The target was a rhodanese-like domain-containing protein from Actinomycetota.

Target sequence: MTDWEHPADAATAAGYFSARLACETDCADVAVARADPDLGGRLVVIDARSADAYAAGHLPGAVRLPEPTVESLAAFGDDALLVTYCWGPHCNGATKLASRIAALGFGVREMLGGVWGWQQEGFELETQS

Starting minibinder sequence: RPLLIDVPDDWTPDERRAKRRFSAWMMGRIADKLEAVGDNDPEARAELERRMRRWRALWDLLR

In silico complex, binder last:
Amino acid sequence: MTDWEHPADAATAAGYFSARLACETDCADVAVARADPDLGGRLVVIDARSADAYAAGHLPGAVRLPEPTVESLAAFGDDALLVTYCWGPHCNGATKLASRIAALGFGVREMLGGVWGWQQEGFELETQS
Amino acid sequence: RPLLIDVPDDWTPDERRAKRRFSAWMMGRIADKLEAVGDNDPEARAELERRMRRWRALWDLLR
Repeated sequence: MTDWEHPADAATAAGYFSARLACETDCADVAVARADPDLGGRLVVIDARSADAYAAGHLPGAVRLPEPTVESLAAFGDDALLVTYCWGPHCNGATKLASRIAALGFGVREMLGGVWGWQQEGFELETQS
Repeated sequence: RPLLIDVPDDWTPDERRAKRRFSAWMMGRIADKLEAVGDNDPEARAELERRMRRWRALWDLLR
């Protein structure tokens, strides 16, 4: 039950909602960014799912990074735009991976909706041959 | 593109709730985009309206 009498103070609320806007994206925005001539080459879409899930179908051009390191993240380039995703709104794998990436000092967003949301927008998956 | 509104029977109640909440969130984002585009780009507007109908149908189905 919501405690209507005790909201967070304004500074806390401002920080939280600003962070959400800065740290989250959606499937359609990712698809637009992928097709953009300036952003597309910078975008690094990271699949937080298992190797078997990835092989069965993943976002076009997505890579796996199950054990991020400063070295592996830096290898994407100084201007990389990192985005994590998982299965769908019910799983937190993409959130956990984004937290690890951010703890290593790298900017990152989570694509909300995961593979499920991607498919609901009508976008295709890529398979590993 | 056909609507992808098939809901598997094996989703847990938590999965259904998360997907329903996400569907509502997407409707809000599309509404913001519709306001921004207005009547200036009829093709973009039509596509956003199609997406709105898809997400609304999912939201209703996931009740």

All structures and binding effects described here were computed, and none was measured.

The first mutant was F22M, in helix 1 of the binder, where the phenylalanine rested against the target's P89, L112, G113 and W116. Predicted affinity was far lower than for the starting design, which remained the parent. The mutant could not be placed reliably on the target. A flexible methionine probably could not cover this largely nonpolar patch as a flat aromatic ring did.

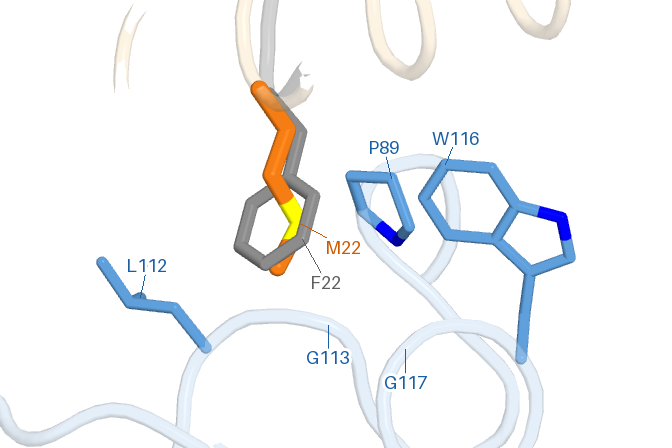
F22M beside target P89, L112, G113, W116 and G117, with the old side chain in gray, the new one in orange and target residues in blue. Only one of the repeated predictions is pictured each time, with dashes for its possible hydrogen bonds; only those that persist from model to model count as bonds in the text.

K33H replaced a lysine farther along helix 1 that formed a salt bridge with target D29. The mutation was predicted to destabilize the complex severely and was dropped. No dependable binding mode emerged. Histidine is shorter than lysine and mostly uncharged at neutral pH, so it likely made a poor partner for the aspartate.

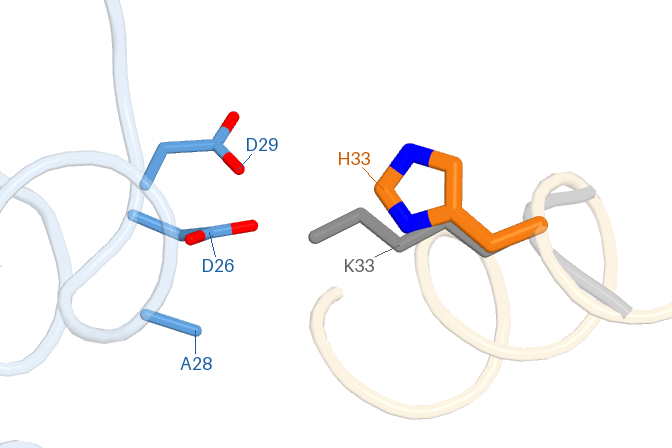
K33H, overlaid on the parent's pose, near target D26, A28 and D29.

M26L changed a helix 1 methionine that lay against target D26. Predicted affinity was higher, and this mutant became the parent. The leucine kept the same contact, while binder K33 gained a salt bridge to target D26. The shorter, less flexible side chain may have helped the helix settle against the target's acidic residues.

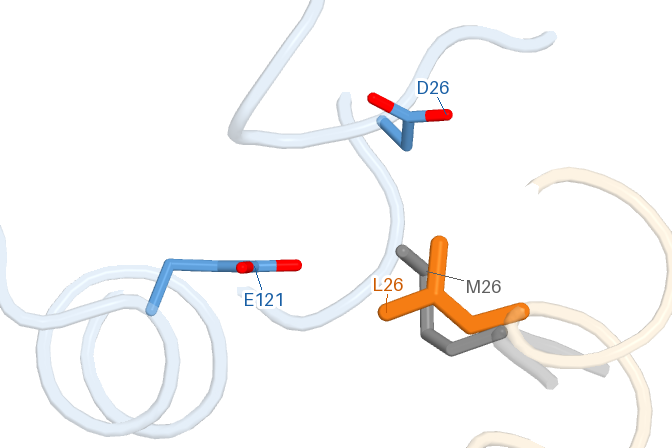
M26L with target D26 and E121.

K19F/L58I altered both helices. Binder K19, in helix 1, had touched target P89 and W116, and L58, in helix 2, had touched target W116 and Q120. Together the mutations were predicted to destabilize the complex, so the parent was kept. F19 retained the lysine's contacts and added target H90, whereas I58 stayed on W116 but lost Q120. That loss may have outweighed the added ring contact, although the two effects could not be separated.

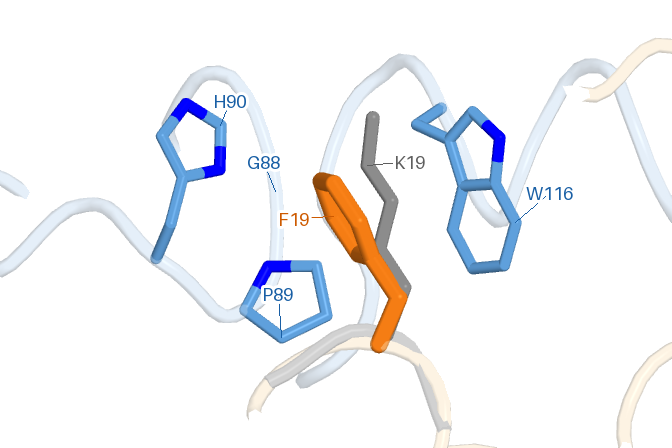
K19F with target G88, P89, H90 and W116.

N40R fell in the loop between the binder's helices, where the asparagine had no lasting contact with the target. Predicted affinity was essentially unchanged, and the mutation was not kept. The arginine did not engage the target either, which suggested that the added charge was too far from the acidic patch to matter.

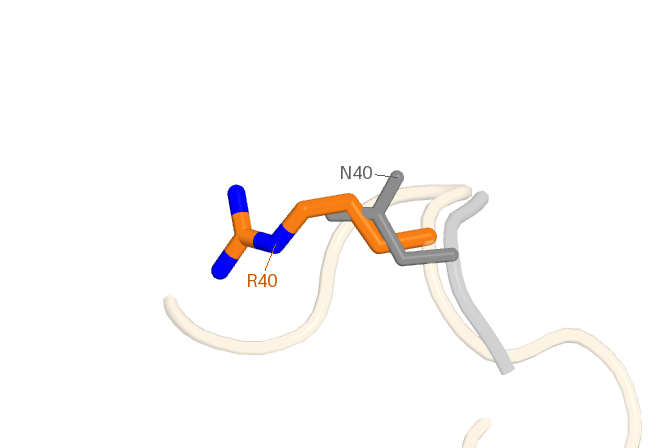
N40R, with no target residue near enough to be drawn.

A18V/F22M/R29M/R54E combined three mutations in helix 1 with one in helix 2. A18 had sat against target P89 and H90, and F22 against target P89, L112, G113 and W116. R29 had formed salt bridges with target D26 and D29, and R54 with target E121. Predicted affinity fell far below that of the parent, which was retained. The mutant had no well-defined position on the target. F22M had already been damaging alone, and removing both arginines, with a glutamate now placed near target E121, plausibly added to the harm.

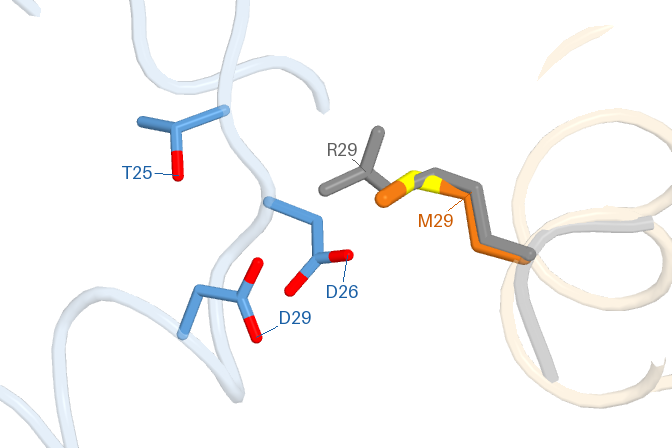
R29M, overlaid on the parent's pose, near target T25, D26 and D29.

F22L/K33E replaced the ring on the target's nonpolar patch and the lysine that paired with target D26 and D29. A large destabilization of the complex was predicted, and the pair was discarded. The bound arrangement was too uncertain to assign contacts. Leucine lacks the broad face of a ring and glutamate would be expected to repel the aspartates, so either mutation could have been responsible.

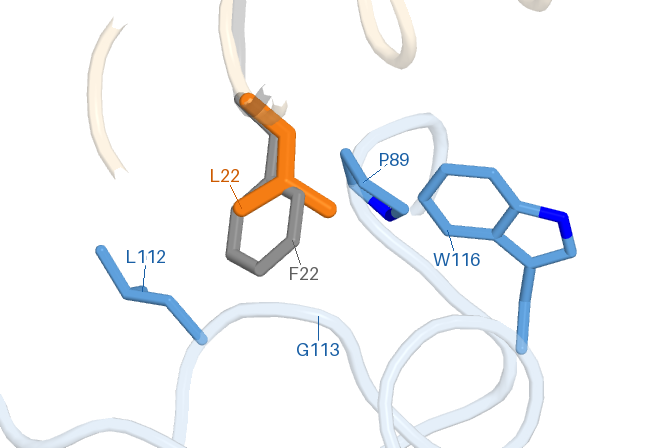
F22L, overlaid on the parent's pose, near target P89, L112, G113 and W116.

L26Y/L58M exchanged the helix 1 leucine that touched target D26 and the helix 2 leucine that touched target W116 and Q120. This mutant had lower predicted affinity and was set aside. Y26 kept D26, reached target E121, and hydrogen bonded to both E121 and the backbone of target A28, while M58 preserved the old contacts. However, binder W25 no longer rested on D26, and binder K33 lost its salt bridge to that residue. The bulky tyrosine may have made its new bonds at the expense of its neighbors' fit, though a cost from M58 could not be excluded.

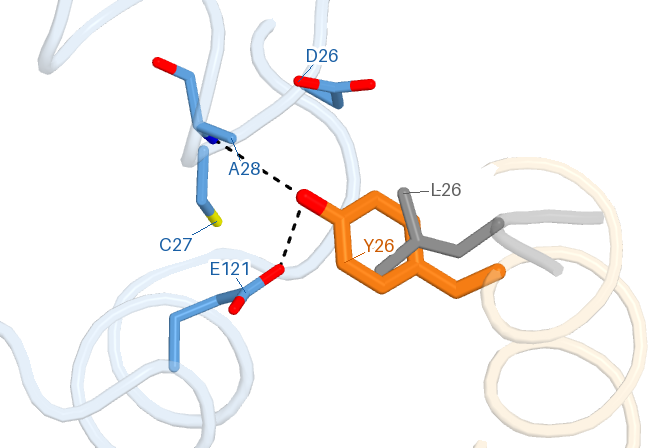
L26Y with target D26, C27, A28 and E121.

W11L/K19F/F22Y/L58I changed four binder residues around target W116. W11 had touched it from the N-terminal loop. K19 had also contacted target P89, F22 target P89, L112 and G113, and L58 target Q120. The combination was predicted to stabilize the complex, and all four mutations passed into the new parent.

Y22 kept the phenylalanine's contacts and added a hydrogen bond to the backbone of target L112. F19 reached target H90, and I58 this time held both W116 and Q120. L11 made no persistent contact and binder A18 lost H90, but the backbone of binder D6 now hydrogen bonded to target W116 and Q120. Since K19F/L58I had lowered predicted affinity as a pair, the difference presumably came from the tyrosine hydroxyl, a repositioned loop or both.

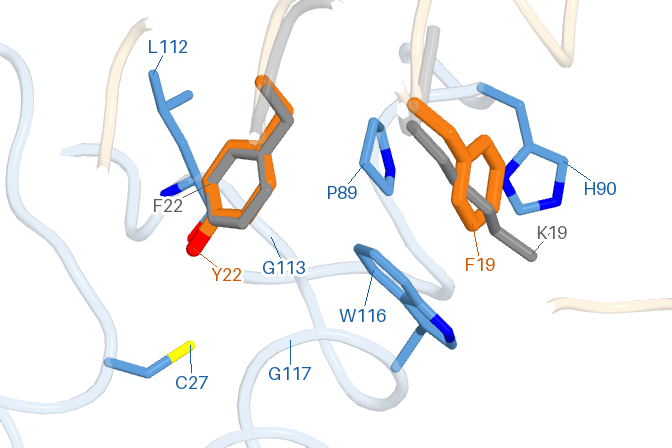
F22Y and K19F with target C27, P89, H90, L112, G113, W116 and G117.

F19A removed the helix 1 ring that lay against target P89, H90 and W116. Predicted affinity was lower, so the parent kept F19. The alanine touched only W116, although binder A18 regained its contact with H90. A large side chain at position 19 therefore seemed useful for spanning the space between the target's P89 and H90 loop and its W116.

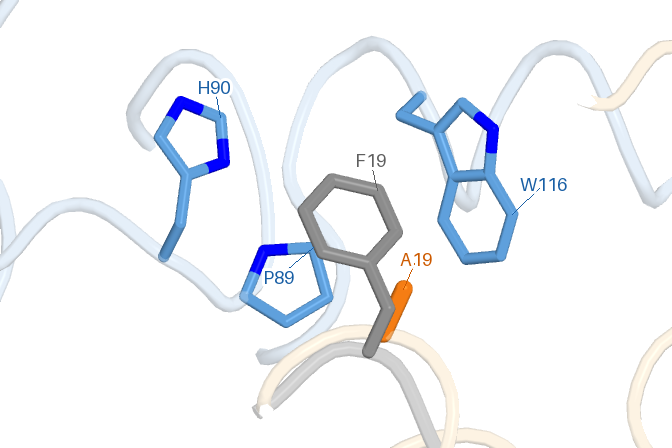
F19A with target P89, H90 and W116.

D6E/A18I/Y22Q/R29W involved the N-terminal loop and helix 1. The D6 backbone had bonded to target W116 and Q120, A18 had touched target P89, Y22 had covered the nonpolar patch and bonded to target L112, and R29 had paired with target D26 and D29. The set was predicted to destabilize the complex greatly and was not carried forward. No credible bound structure was obtained. Losing the ring at 22 and the charge at 29 were likely causes, and isoleucine may have been too large for position 18.

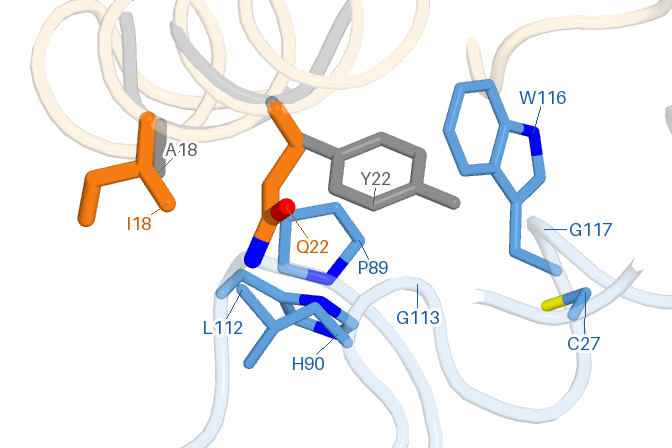
Y22Q and A18I, overlaid on the parent's pose, near target C27, P89, H90, L112, G113, W116 and G117.

F19K/Y22F/L26M/I58L returned four positions to their starting residues, leaving only W11L. In the parent, F19 touched target P89, H90 and W116, Y22 the patch around target L112, L26 target D26, and I58 target W116 and Q120. Predicted affinity was much lower, and the parent stayed. K19 did not reach H90, which binder A18 touched again, and F22 could not bond to the L112 backbone. M26 and L58 had the same partners as before. The result fit a role for the hydroxyl at 22, the ring at 19 and the leucine at 26, without showing how much each contributed.

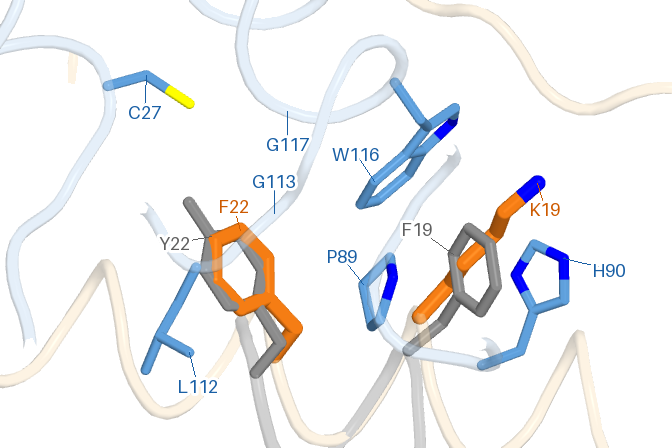
Y22F and F19K with target C27, P89, H90, L112, G113, W116 and G117.

L3H changed a leucine near the binder's N-terminus that had no consistent partner on the target. It was predicted to leave the complex about as stable as before and was not adopted. The histidine found no partner either, which probably explained the indifference.

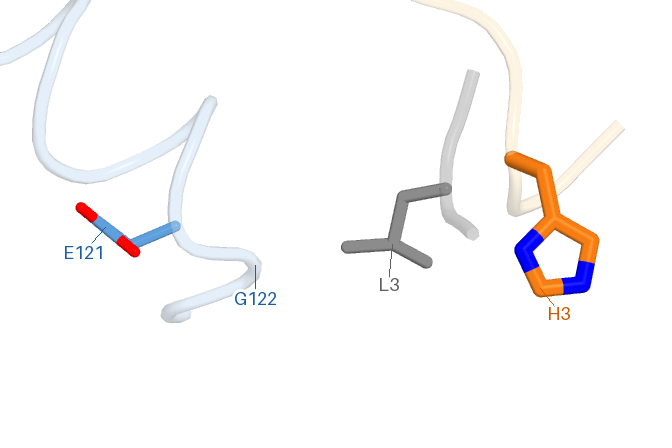
L3H with target E121 and G122.

K33Q/W55Q put a glutamine in each helix. K33 had formed salt bridges with target D26 and D29, while W55 had lain against target W116, Q120 and E121 and hydrogen bonded to E121. Predicted affinity dropped sharply, and neither mutation was kept. Q33 only grazed the aspartates and Q55 only grazed E121, and binder Y22 lost its hydrogen bond to target L112. Removing a charge from one helix and a broad ring from the other apparently loosened the interface beyond the mutated sites.

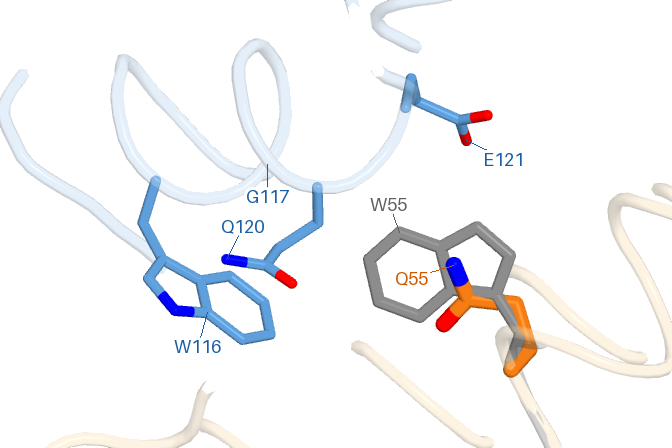
W55Q with target W116, G117, Q120 and E121.

L3M/F19W/Y22Q/R29I changed the unengaged L3 along with three helix 1 residues. F19 had contacted target P89, H90 and W116, Y22 the patch around target L112, and R29 target D26 and D29. The mutations were predicted to destabilize the complex strongly, leaving the parent in place. The binder's position on the target could not be established. Y22Q and the loss of R29 had also occurred together in an earlier mutant with this outcome, making them the likeliest causes, while the effect of tryptophan at 19 remained unknown.

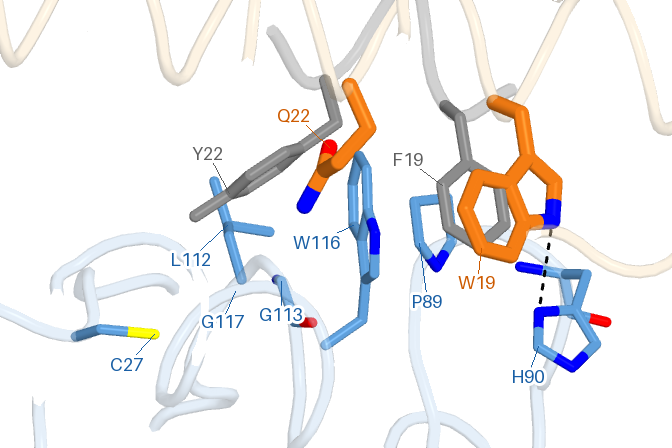
Y22Q and F19W, overlaid on the parent's pose, near target C27, P89, H90, L112, G113, W116 and G117.

L3M/R54Q paired the same mutation of the unengaged leucine with one in helix 2, where R54 now hydrogen bonded to the backbone of target Q120. Predicted affinity stayed about level, so the parent was retained. M3 made no stable contact, and Q54 reproduced the arginine's hydrogen bond. In this parent, a neutral hydrogen bond donor seemed sufficient at position 54.

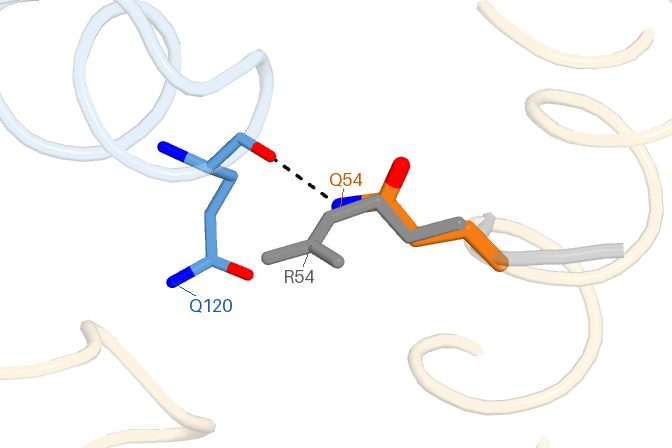
R54Q with target Q120.

L4P/V7I changed two residues of the N-terminal loop, neither of which held a lasting contact with the target in the parent. The pair was predicted to stabilize the complex and was kept. P4 only brushed target Q120 and I7 only brushed target W116, but binder L3 now rested on Q120. These light contacts did not fully explain the gain. Proline restricts the backbone and isoleucine adds a little bulk, so together they may have held the loop closer to the target helix.

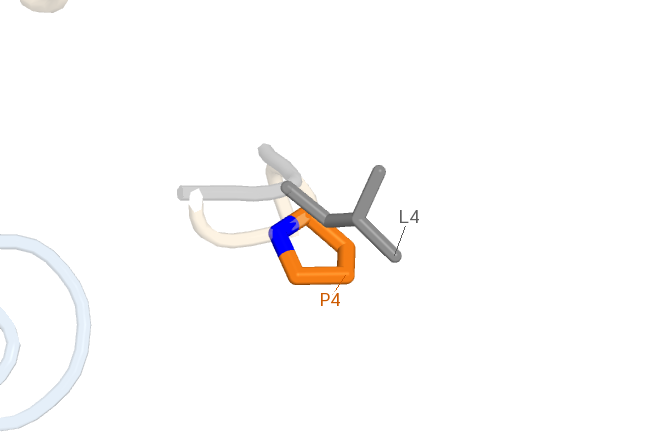
L4P, with no target residue near enough to be drawn.

That mutant was the best design overall. It carried L4P/V7I/W11L/K19F/F22Y/M26L/L58I relative to the start, its predicted affinity was far higher than the starting design's, and its interface was modelled with confidence.

Final sequence: RPLPIDIPDDLTPDERRAFRRYSAWLMGRIADKLEAVGDNDPEARAELERRMRRWRAIWDLLR

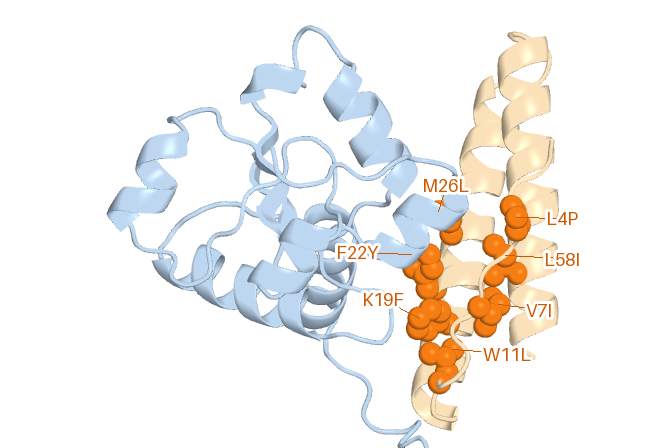
The whole final complex, with the target in pale blue, the binder in pale orange and the side chains that differ from the start as orange spheres.

Overall, the predictions favored an aromatic ring at binder position 22, lying on target P89, L112, G113 and W116. The best designs had tyrosine there, which also bonded to the L112 backbone, and phenylalanine at 19 to cover target P89, H90 and W116. The acidic pair of target D26 and D29 was best met by long, positive side chains at 29 and 33, with W25 and a leucine at 26 alongside, although R29 was never changed alone. On helix 2, the favored designs set W55 against target W116, Q120 and E121, paired R51 with E121, and kept an aliphatic residue at 58 on W116. They also had an N-terminal loop lying close to the target, with the D6 backbone bonded to W116 and Q120.

The predictions disfavored every mutant with a nonaromatic residue at 22 or without the positive charge at 29 or 33, as well as alanine at 19. Tyrosine at 26 and glutamine at 55 appeared only in double mutants, both with lower predicted affinity, so the evidence against them was less direct. The substitutions tried at 3, 40 and 54 offered no predicted benefit.